The starting design is a 69-residue minibinder that rests its second and third helices against a heavy-metal-associated domain-containing protein from Flavobacterium.

Target sequence: MSVIATLVTSCKKEVAATDAIAKTETKVIAEAKKPAKASLTVEGMTCAIGCAKTIEEDLSKMEGVQKAVVDFDSKIASIDYDAAVLSPDNLVKTVTSAADGKTYSVSSVK

Starting design: SAERELRIFLKEADRMLRKLERKDPKMARLFRKDIERFERMYEKEGMSASRVLRFLKRDMRFLRRYLNQ

Co-folded model of the target and the binder:
């Protein structure tokens, strides 16, 4: 009967290294097929870390987003994205669905 | 109590701020400003300790991931 020695060898070292790296600043960014920019004015942010950085992280994780920056002082989310993959509506929905779905709104899309 | 819990979390926040100052001074500046904002909300604007604590916990949850993962 197989099995237990195989589990120790493959699970312990390889899994921890591979998945953790995918979430860092070193995200491999494919070139956009249809590069586009969007600026969203976000209402309801009360803090620079728990609000702005969290929304920035949520946007940055989206497939097709090349770069996202949320500035707390100006209340603007600036997103570079691939318009072949997603639309501004997808960006707006990500922002408005954050937290409890009732905390943030988008008052302007450019 | 919510007041006691807020006091405990503010002590932990100070430790996180010191660590963050060494790792990412820009992020540390943002966190310091948030802490000052939360203290003003509590002390001068009469916001409840439990509500201020919720804002502080949200910041710290993000930073805990940022610093330790």
């Amino acid at each position: 009967m197989s099995v237990i020695a195989t589990l120790v060898t493959s699970c312990k070292k390889e899994v921890a290294a591979t998945d953790a790296i995918a979430k860092t600043e070193t995200k491999v960014i494919a070139e956009a097929k249809k590069p586009a920019k969007a600026s969203l004015t976000v209402e309801g942010m009360t803090c620079a870390i728990g609000c702005a950085k969290t929304i920035e992280e949520d946007l940055s994780k989206m497939e097709g987003v090349q770069k996202a920056v949320v500035d707390f002082d100006s209340k603007i989310a600036s997103i570079d994205y691939d318009a072949a993959v997603l639309s501004p509506d997808n960006l707006v929905k990500t922002v408005t669905s954050a937290a409890d779905g009732k905390t943030y709104s988008v008052s302007s899309v450019k | 109590s919510a007041e006691r819990e807020l006091r405990i979390f503010l002590k932990e926040a100070d430790r996180m701020l010191r660590k963050l100052e060494r790792k990412d001074p820009k992020m540390a500046r943002l966190f310091r400003k948030d802490i000052e904002r939360f203290e003003r909300m509590y002390e001068k604007e009469g916001m409840s300790a439990s509500r201020v604590l919720r804002f502080l916990k949200r910041d710290m949850r993000f930073l805990r991931r940022y610093l330790n993962q």

The binder's Met27, Leu30, Phe31, Phe62 and Leu63 surround the target's Ile49. Binder residues Asp34 and Asp59 hydrogen-bond to the backbone of that target loop, while Arg65 forms a salt bridge with the target's Glu57. All structures and binding effects here come from computation, not experiment. Each variant is built on and compared with the template, the best design so far.

The first variant has valine in place of Phe31, tryptophan in place of Asp34 and isoleucine in place of Phe38. Phe31 touches target Ile49, Phe38 touches target Cys47, and Asp34 bonds to the target backbone at Ala48 and Ile49. The combination is predicted to impair binding severely. No reliable pose emerges, and the blame cannot be divided.

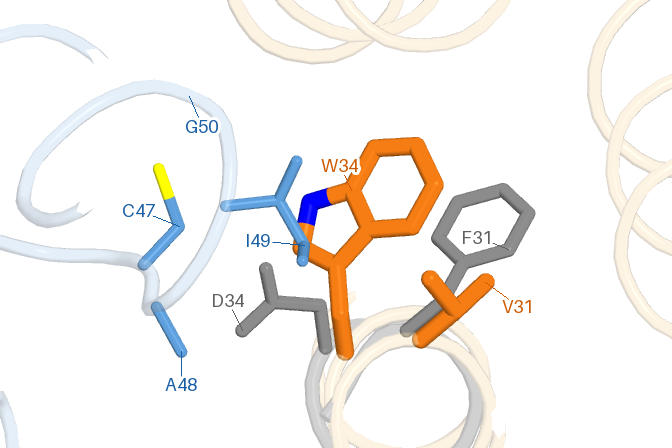
Tryptophan in place of Asp34 and valine in place of Phe31, overlaid on the template's pose near target Cys47 to Gly50, with old side chains gray, new ones orange and target residues blue. Dashes in these pictures mark polar contacts in a single prediction; the text follows the consensus of the predictions, so the two can differ.

Next comes tyrosine in place of Phe62, which lies against the target's Ile49, Lys53, Thr54 and Glu57. Predicted binding is essentially unchanged, so the template stays. The ring keeps only Ile49 and Lys53, and its hydroxyl finds no partner.

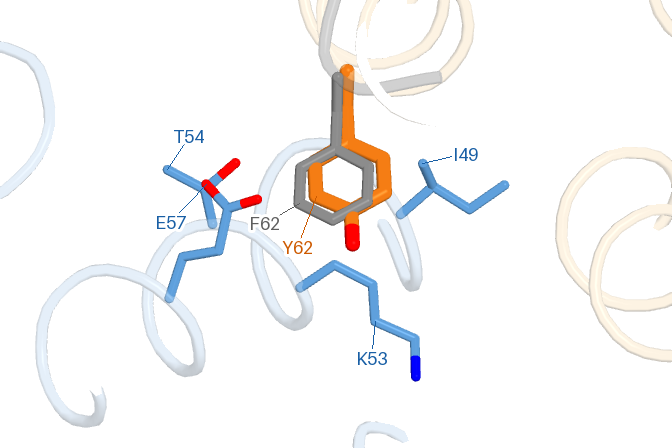
Tyrosine in place of Phe62, beside target Ile49, Lys53, Thr54 and Glu57.

Another variant puts lysine in place of Asp34, arginine in place of Asp59 and proline in place of Arg65, changing both backbone-bonding residues and the salt bridge. This is predicted to impair binding greatly, leaving no dependable pose. Positive side chains probably cannot stand in for the carboxylates, and proline may also distort the helix.

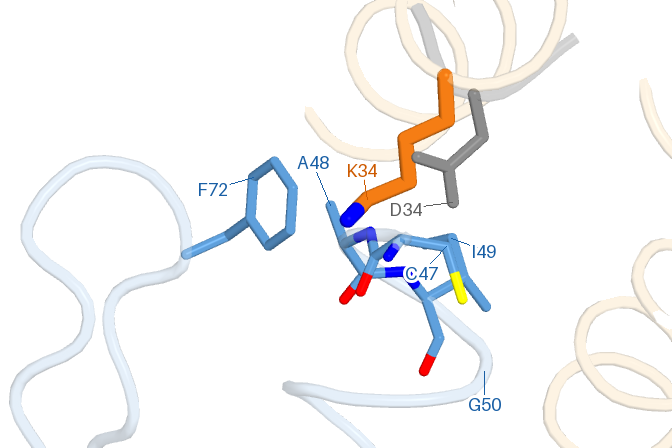
Lysine in place of Asp34, overlaid on the template's pose near target Cys47 to Gly50 and Phe72.

Methionine in place of Asp34 alters just the residue bonded to target Ala48 and Ile49. Alone, it is predicted to impair binding sharply, and the binder finds no settled position. Backbone NH groups buried at an interface need good acceptors, which methionine probably fails to supply.

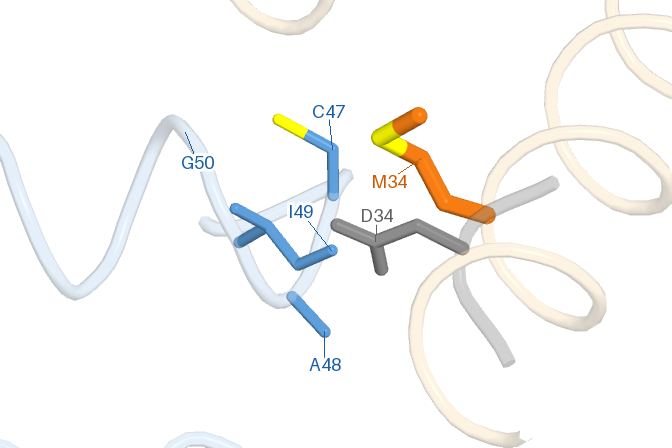
Methionine in place of Asp34, near target Cys47 to Gly50.

Tryptophan in place of Phe31 enlarges a ring that touches target Ile49. It is predicted to impair binding heavily. The complex has no trustworthy pose, perhaps because the larger ring does not fit.

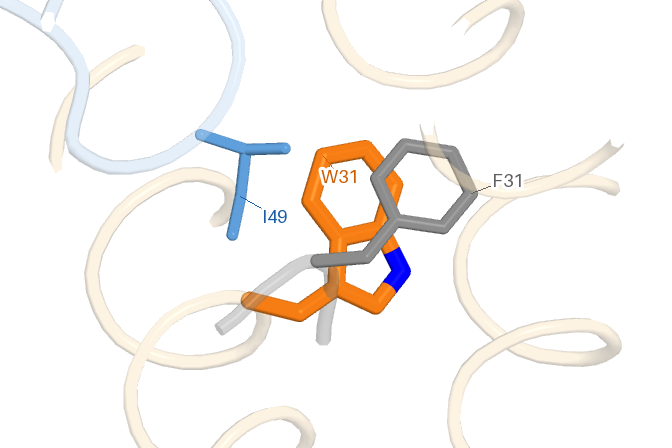
Tryptophan in place of Phe31, beside target Ile49.

On the third helix, a variant has histidine in place of Arg54, arginine in place of Lys57 and methionine in place of Arg58. Of the old residues, only Arg58 steadily touches the target, at Gly50. The set is predicted to improve binding greatly and becomes the template. His54 hydrogen-bonds to target Thr103, Met58 covers target Cys47, Gly50, Cys51 and Ala99, and Arg57 makes no lasting contact. The binder's Phe55 also reaches both cysteines, and its Arg37 bonds to the backbone of target Thr46. Uncharged side chains plausibly suit this largely nonpolar patch better than arginines, though no replacement is tested alone.

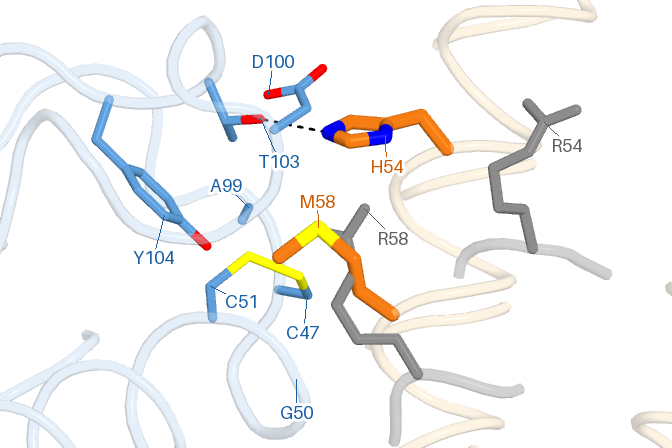
Methionine in place of Arg58 and histidine in place of Arg54, near target Cys47, Gly50, Cys51, Ala99 and Thr103.

Leucine in place of Tyr42 then accompanies lysine in place of Phe55 and threonine in place of Asp59. Tyr42 has no regular target contact, Phe55 lies on target Thr46, Cys47, Cys51 and Thr103, and Asp59 bonds to target Gly50. Together they are predicted to impair binding badly. No clear pose remains, possibly because a charge enters the nonpolar patch while a backbone partner is removed.

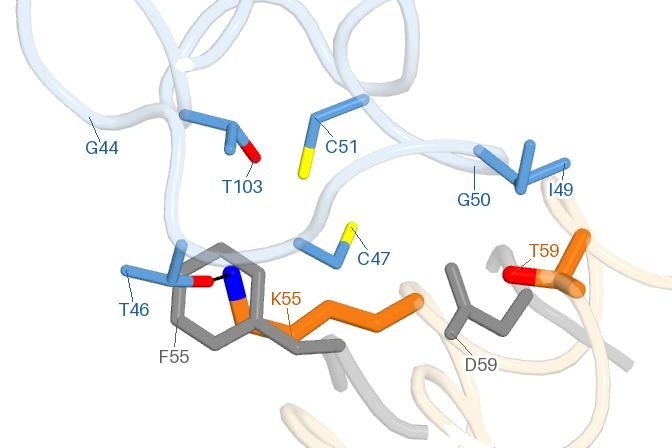
Lysine in place of Phe55 and threonine in place of Asp59, near target Thr46, Cys47, Gly50, Cys51 and Thr103.

The next variant has alanine in place of Phe38, tryptophan in place of Met41 and tyrosine in place of His54. Phe38 touches target Thr46 and Cys47, Met41 touches Thr46, and His54 bonds to Thr103. It is predicted to impair binding substantially. Tyr54 bonds to target Asp100 as well as Thr103, but Ala38 and Trp41 hold no steady contact, and Met58 leaves target Cys51. The lost packing seems to outweigh the added bond.

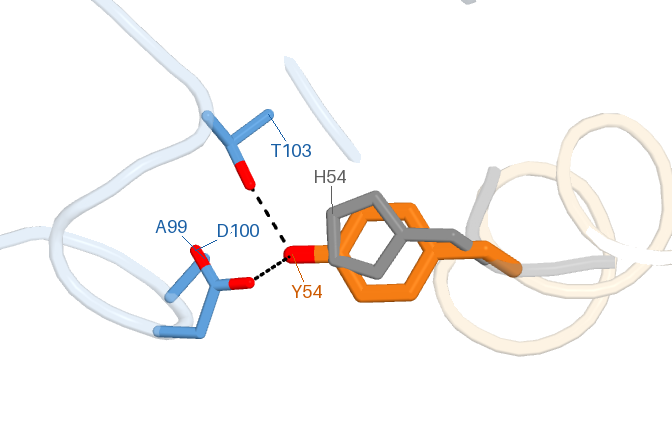
Tyrosine in place of His54, near target Ala99, Asp100 and Thr103.

Tyrosine in place of Phe62 returns, with the old ring now touching only target Ile49 and Lys53. Here it is predicted to improve binding, and it joins the template. Tyr62 keeps both contacts and hydrogen-bonds to target Glu57. The earlier changes on this helix may have brought the hydroxyl within reach, which would explain why the same replacement was neutral before.

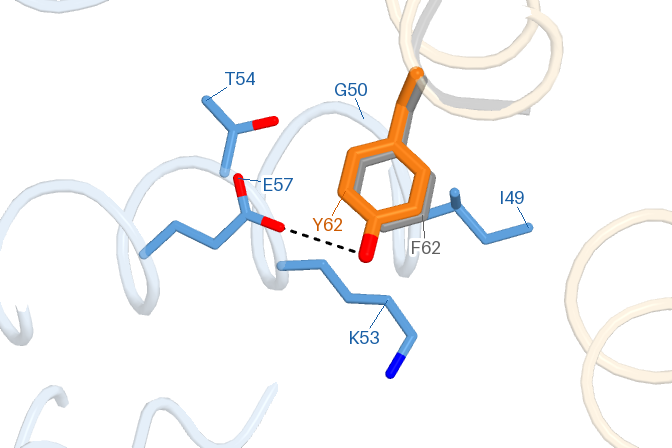
Tyrosine in place of Phe62, beside target Ile49, Lys53 and Glu57.

Tyrosine in place of Leu30 changes another neighbour of target Ile49. This is predicted to impair binding strongly. Tyr30 touches target Ala48 as well as Ile49, but the binder's Met27 loses target Lys53. The ring may crowd its neighbours, though the contacts hardly explain so large an effect.

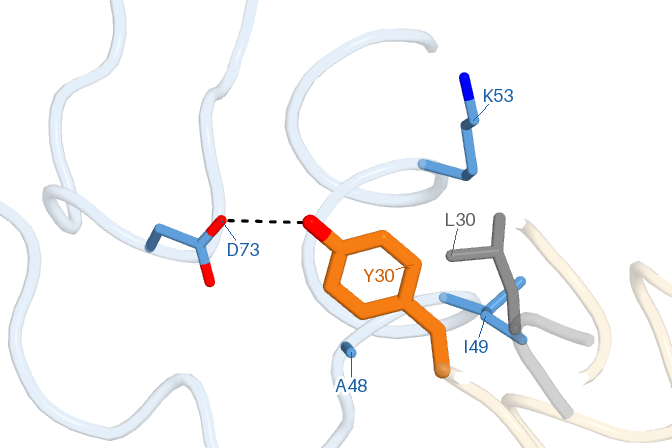
Tyrosine in place of Leu30, near target Ala48, Ile49 and Lys53.

A further variant has valine in place of Asp59, histidine in place of Tyr62 and isoleucine in place of Arg65. The old residues bond to target Gly50 or Glu57, and Tyr62 also touches Ile49 and Lys53. The trio is predicted to impair binding severely, with no credible pose. Valine and isoleucine side chains cannot make the polar links, a likely part of the cost.

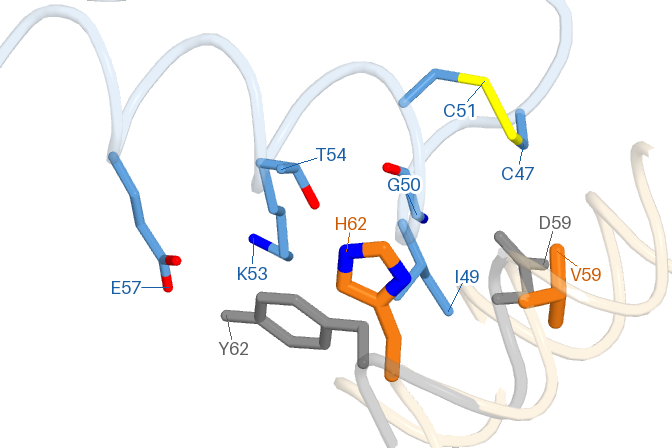
Histidine in place of Tyr62 and valine in place of Asp59, overlaid on the template's pose near target Ile49, Gly50, Lys53 and Glu57.

Phenylalanine in place of Arg37 swaps a residue lying against target Phe72. It is predicted to impair binding greatly. The ring touches target Thr46 instead, Asp34 loses its bond to target Ile49, and Met27 and Met41 each give up a contact. Arginine may help hold the nearby Asp34 in position.

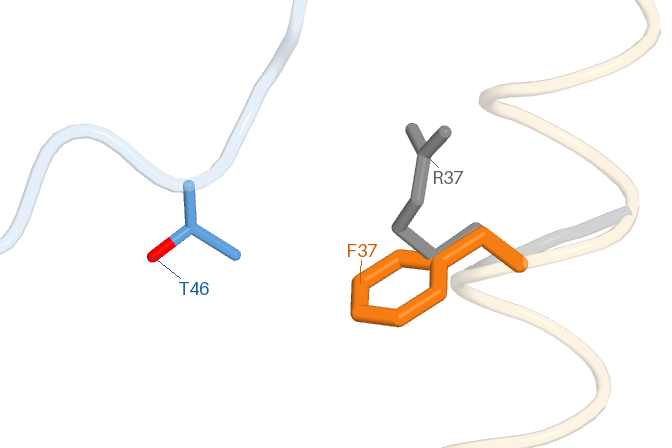
Phenylalanine in place of Arg37 near target Thr46, with the old binder overlaid on the new pose.

Glycine in place of Met27 is combined with isoleucine in place of Phe38 and phenylalanine in place of Tyr62. Met27 and Tyr62 touch target Ile49 and Lys53, Tyr62 bonds to Glu57, and Phe38 touches Cys47. The variant is predicted to impair binding drastically and has no convincing pose. Earlier templates docked with Phe62, so the other two replacements are likelier causes.

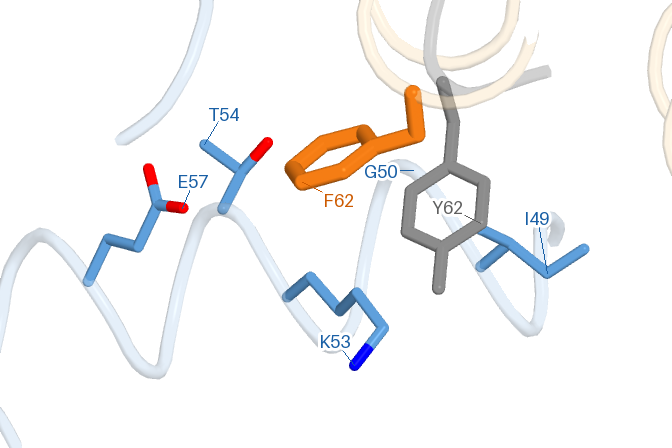
Phenylalanine in place of Tyr62, beside target Ile49, Lys53 and Glu57.

Tyrosine in place of Leu30 reappears with alanine in place of Phe31 and glutamate in place of Asp34. The first two old residues touch target Ile49, and Asp34 bonds to Ala48 and Ile49. This is predicted to impair binding, though less than Tyr30 alone. Ala31 only grazes Ile49, and Met27 loses its target contacts. Glu34 keeps the Ala48 bond while Asp59 takes up the one to Ile49. The retained carboxylate may preserve the pose, and alanine may make room for tyrosine.

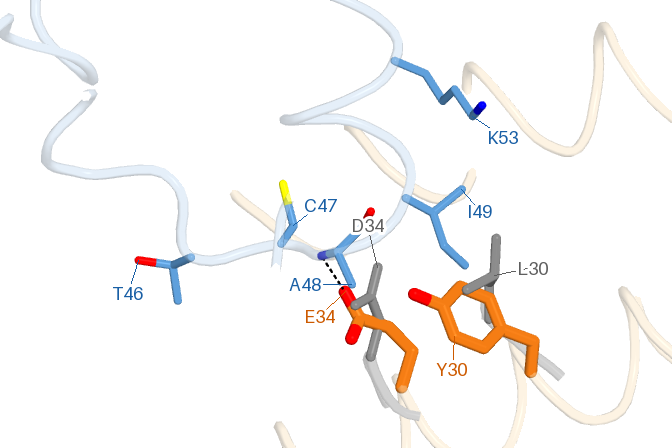
Glutamate in place of Asp34 and tyrosine in place of Leu30, near target Cys47, Ala48 and Ile49.

Glutamate in place of Leu30 puts a charge where leucine touches target Ile49. Predicted binding stays about level, and the template is kept. Glu30 still touches Ile49, presumably through its methylene groups, with the charge facing solvent.

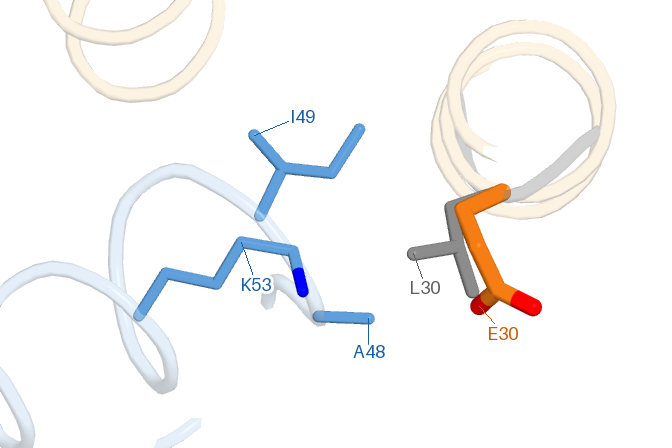
Glutamate in place of Leu30, near target Ala48, Ile49 and Lys53.

Another variant has asparagine in place of Glu5, leucine in place of Met41 and alanine in place of Val52. Only Met41 has a steady target contact, with Thr46. The set is predicted to improve binding and is carried forward. Leu41 just brushes Thr46, the binder's Arg37 now packs against it, and Asn5 and Ala52 make no steady contact. These small shifts do not explain the gain.

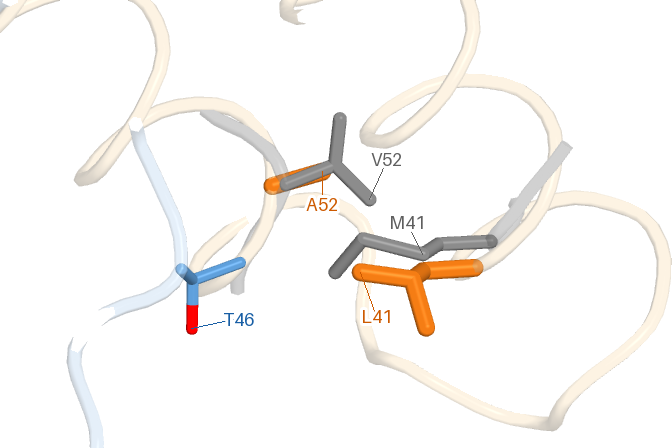
Leucine in place of Met41 and alanine in place of Val52, with target Thr46.

That variant is the best overall, predicted to bind far better than the start through a confidently modelled interface. It carries Asn5, Leu41, Ala52, His54, Arg57, Met58 and Tyr62, although Tyr62's bond to target Glu57 is absent from this model.

Final design: SAERNLRIFLKEADRMLRKLERKDPKMARLFRKDIERFERLYEKEGMSASRALHFLRMDMRYLRRYLNQ

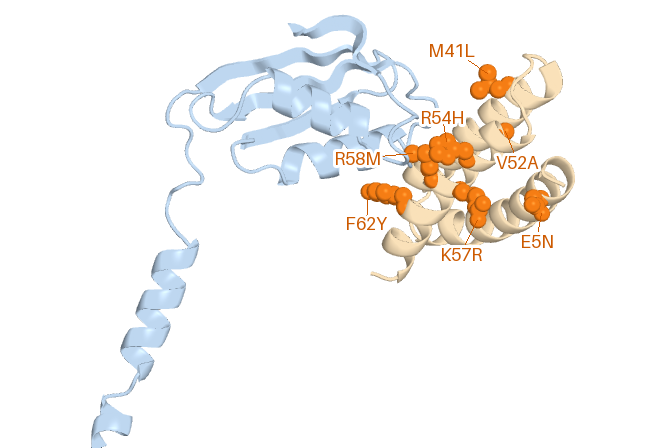
The final complex, target pale blue and binder pale orange, with side chains that differ from the start as orange spheres.

The predictions favor a binder that grips the target's Thr46 to Gly50 loop through both backbone and side chains. Binder position 34 wants aspartate, and Asp59 is worth keeping, though it was changed only alongside others. Met27, Phe31, Tyr62 and Leu63 enclose target Ile49, while position 30 accepts leucine or glutamate. Nonpolar Phe38, Phe55 and Met58 cover the cysteine patch. At the edges, the favored design has Arg37 by target Thr46 and Phe72, His54 bonding to target Thr103 and Arg65 pairing with target Glu57. The predictions argue against losing the carboxylate at 34, bulkier side chains at 30 or 31, and phenylalanine at 37.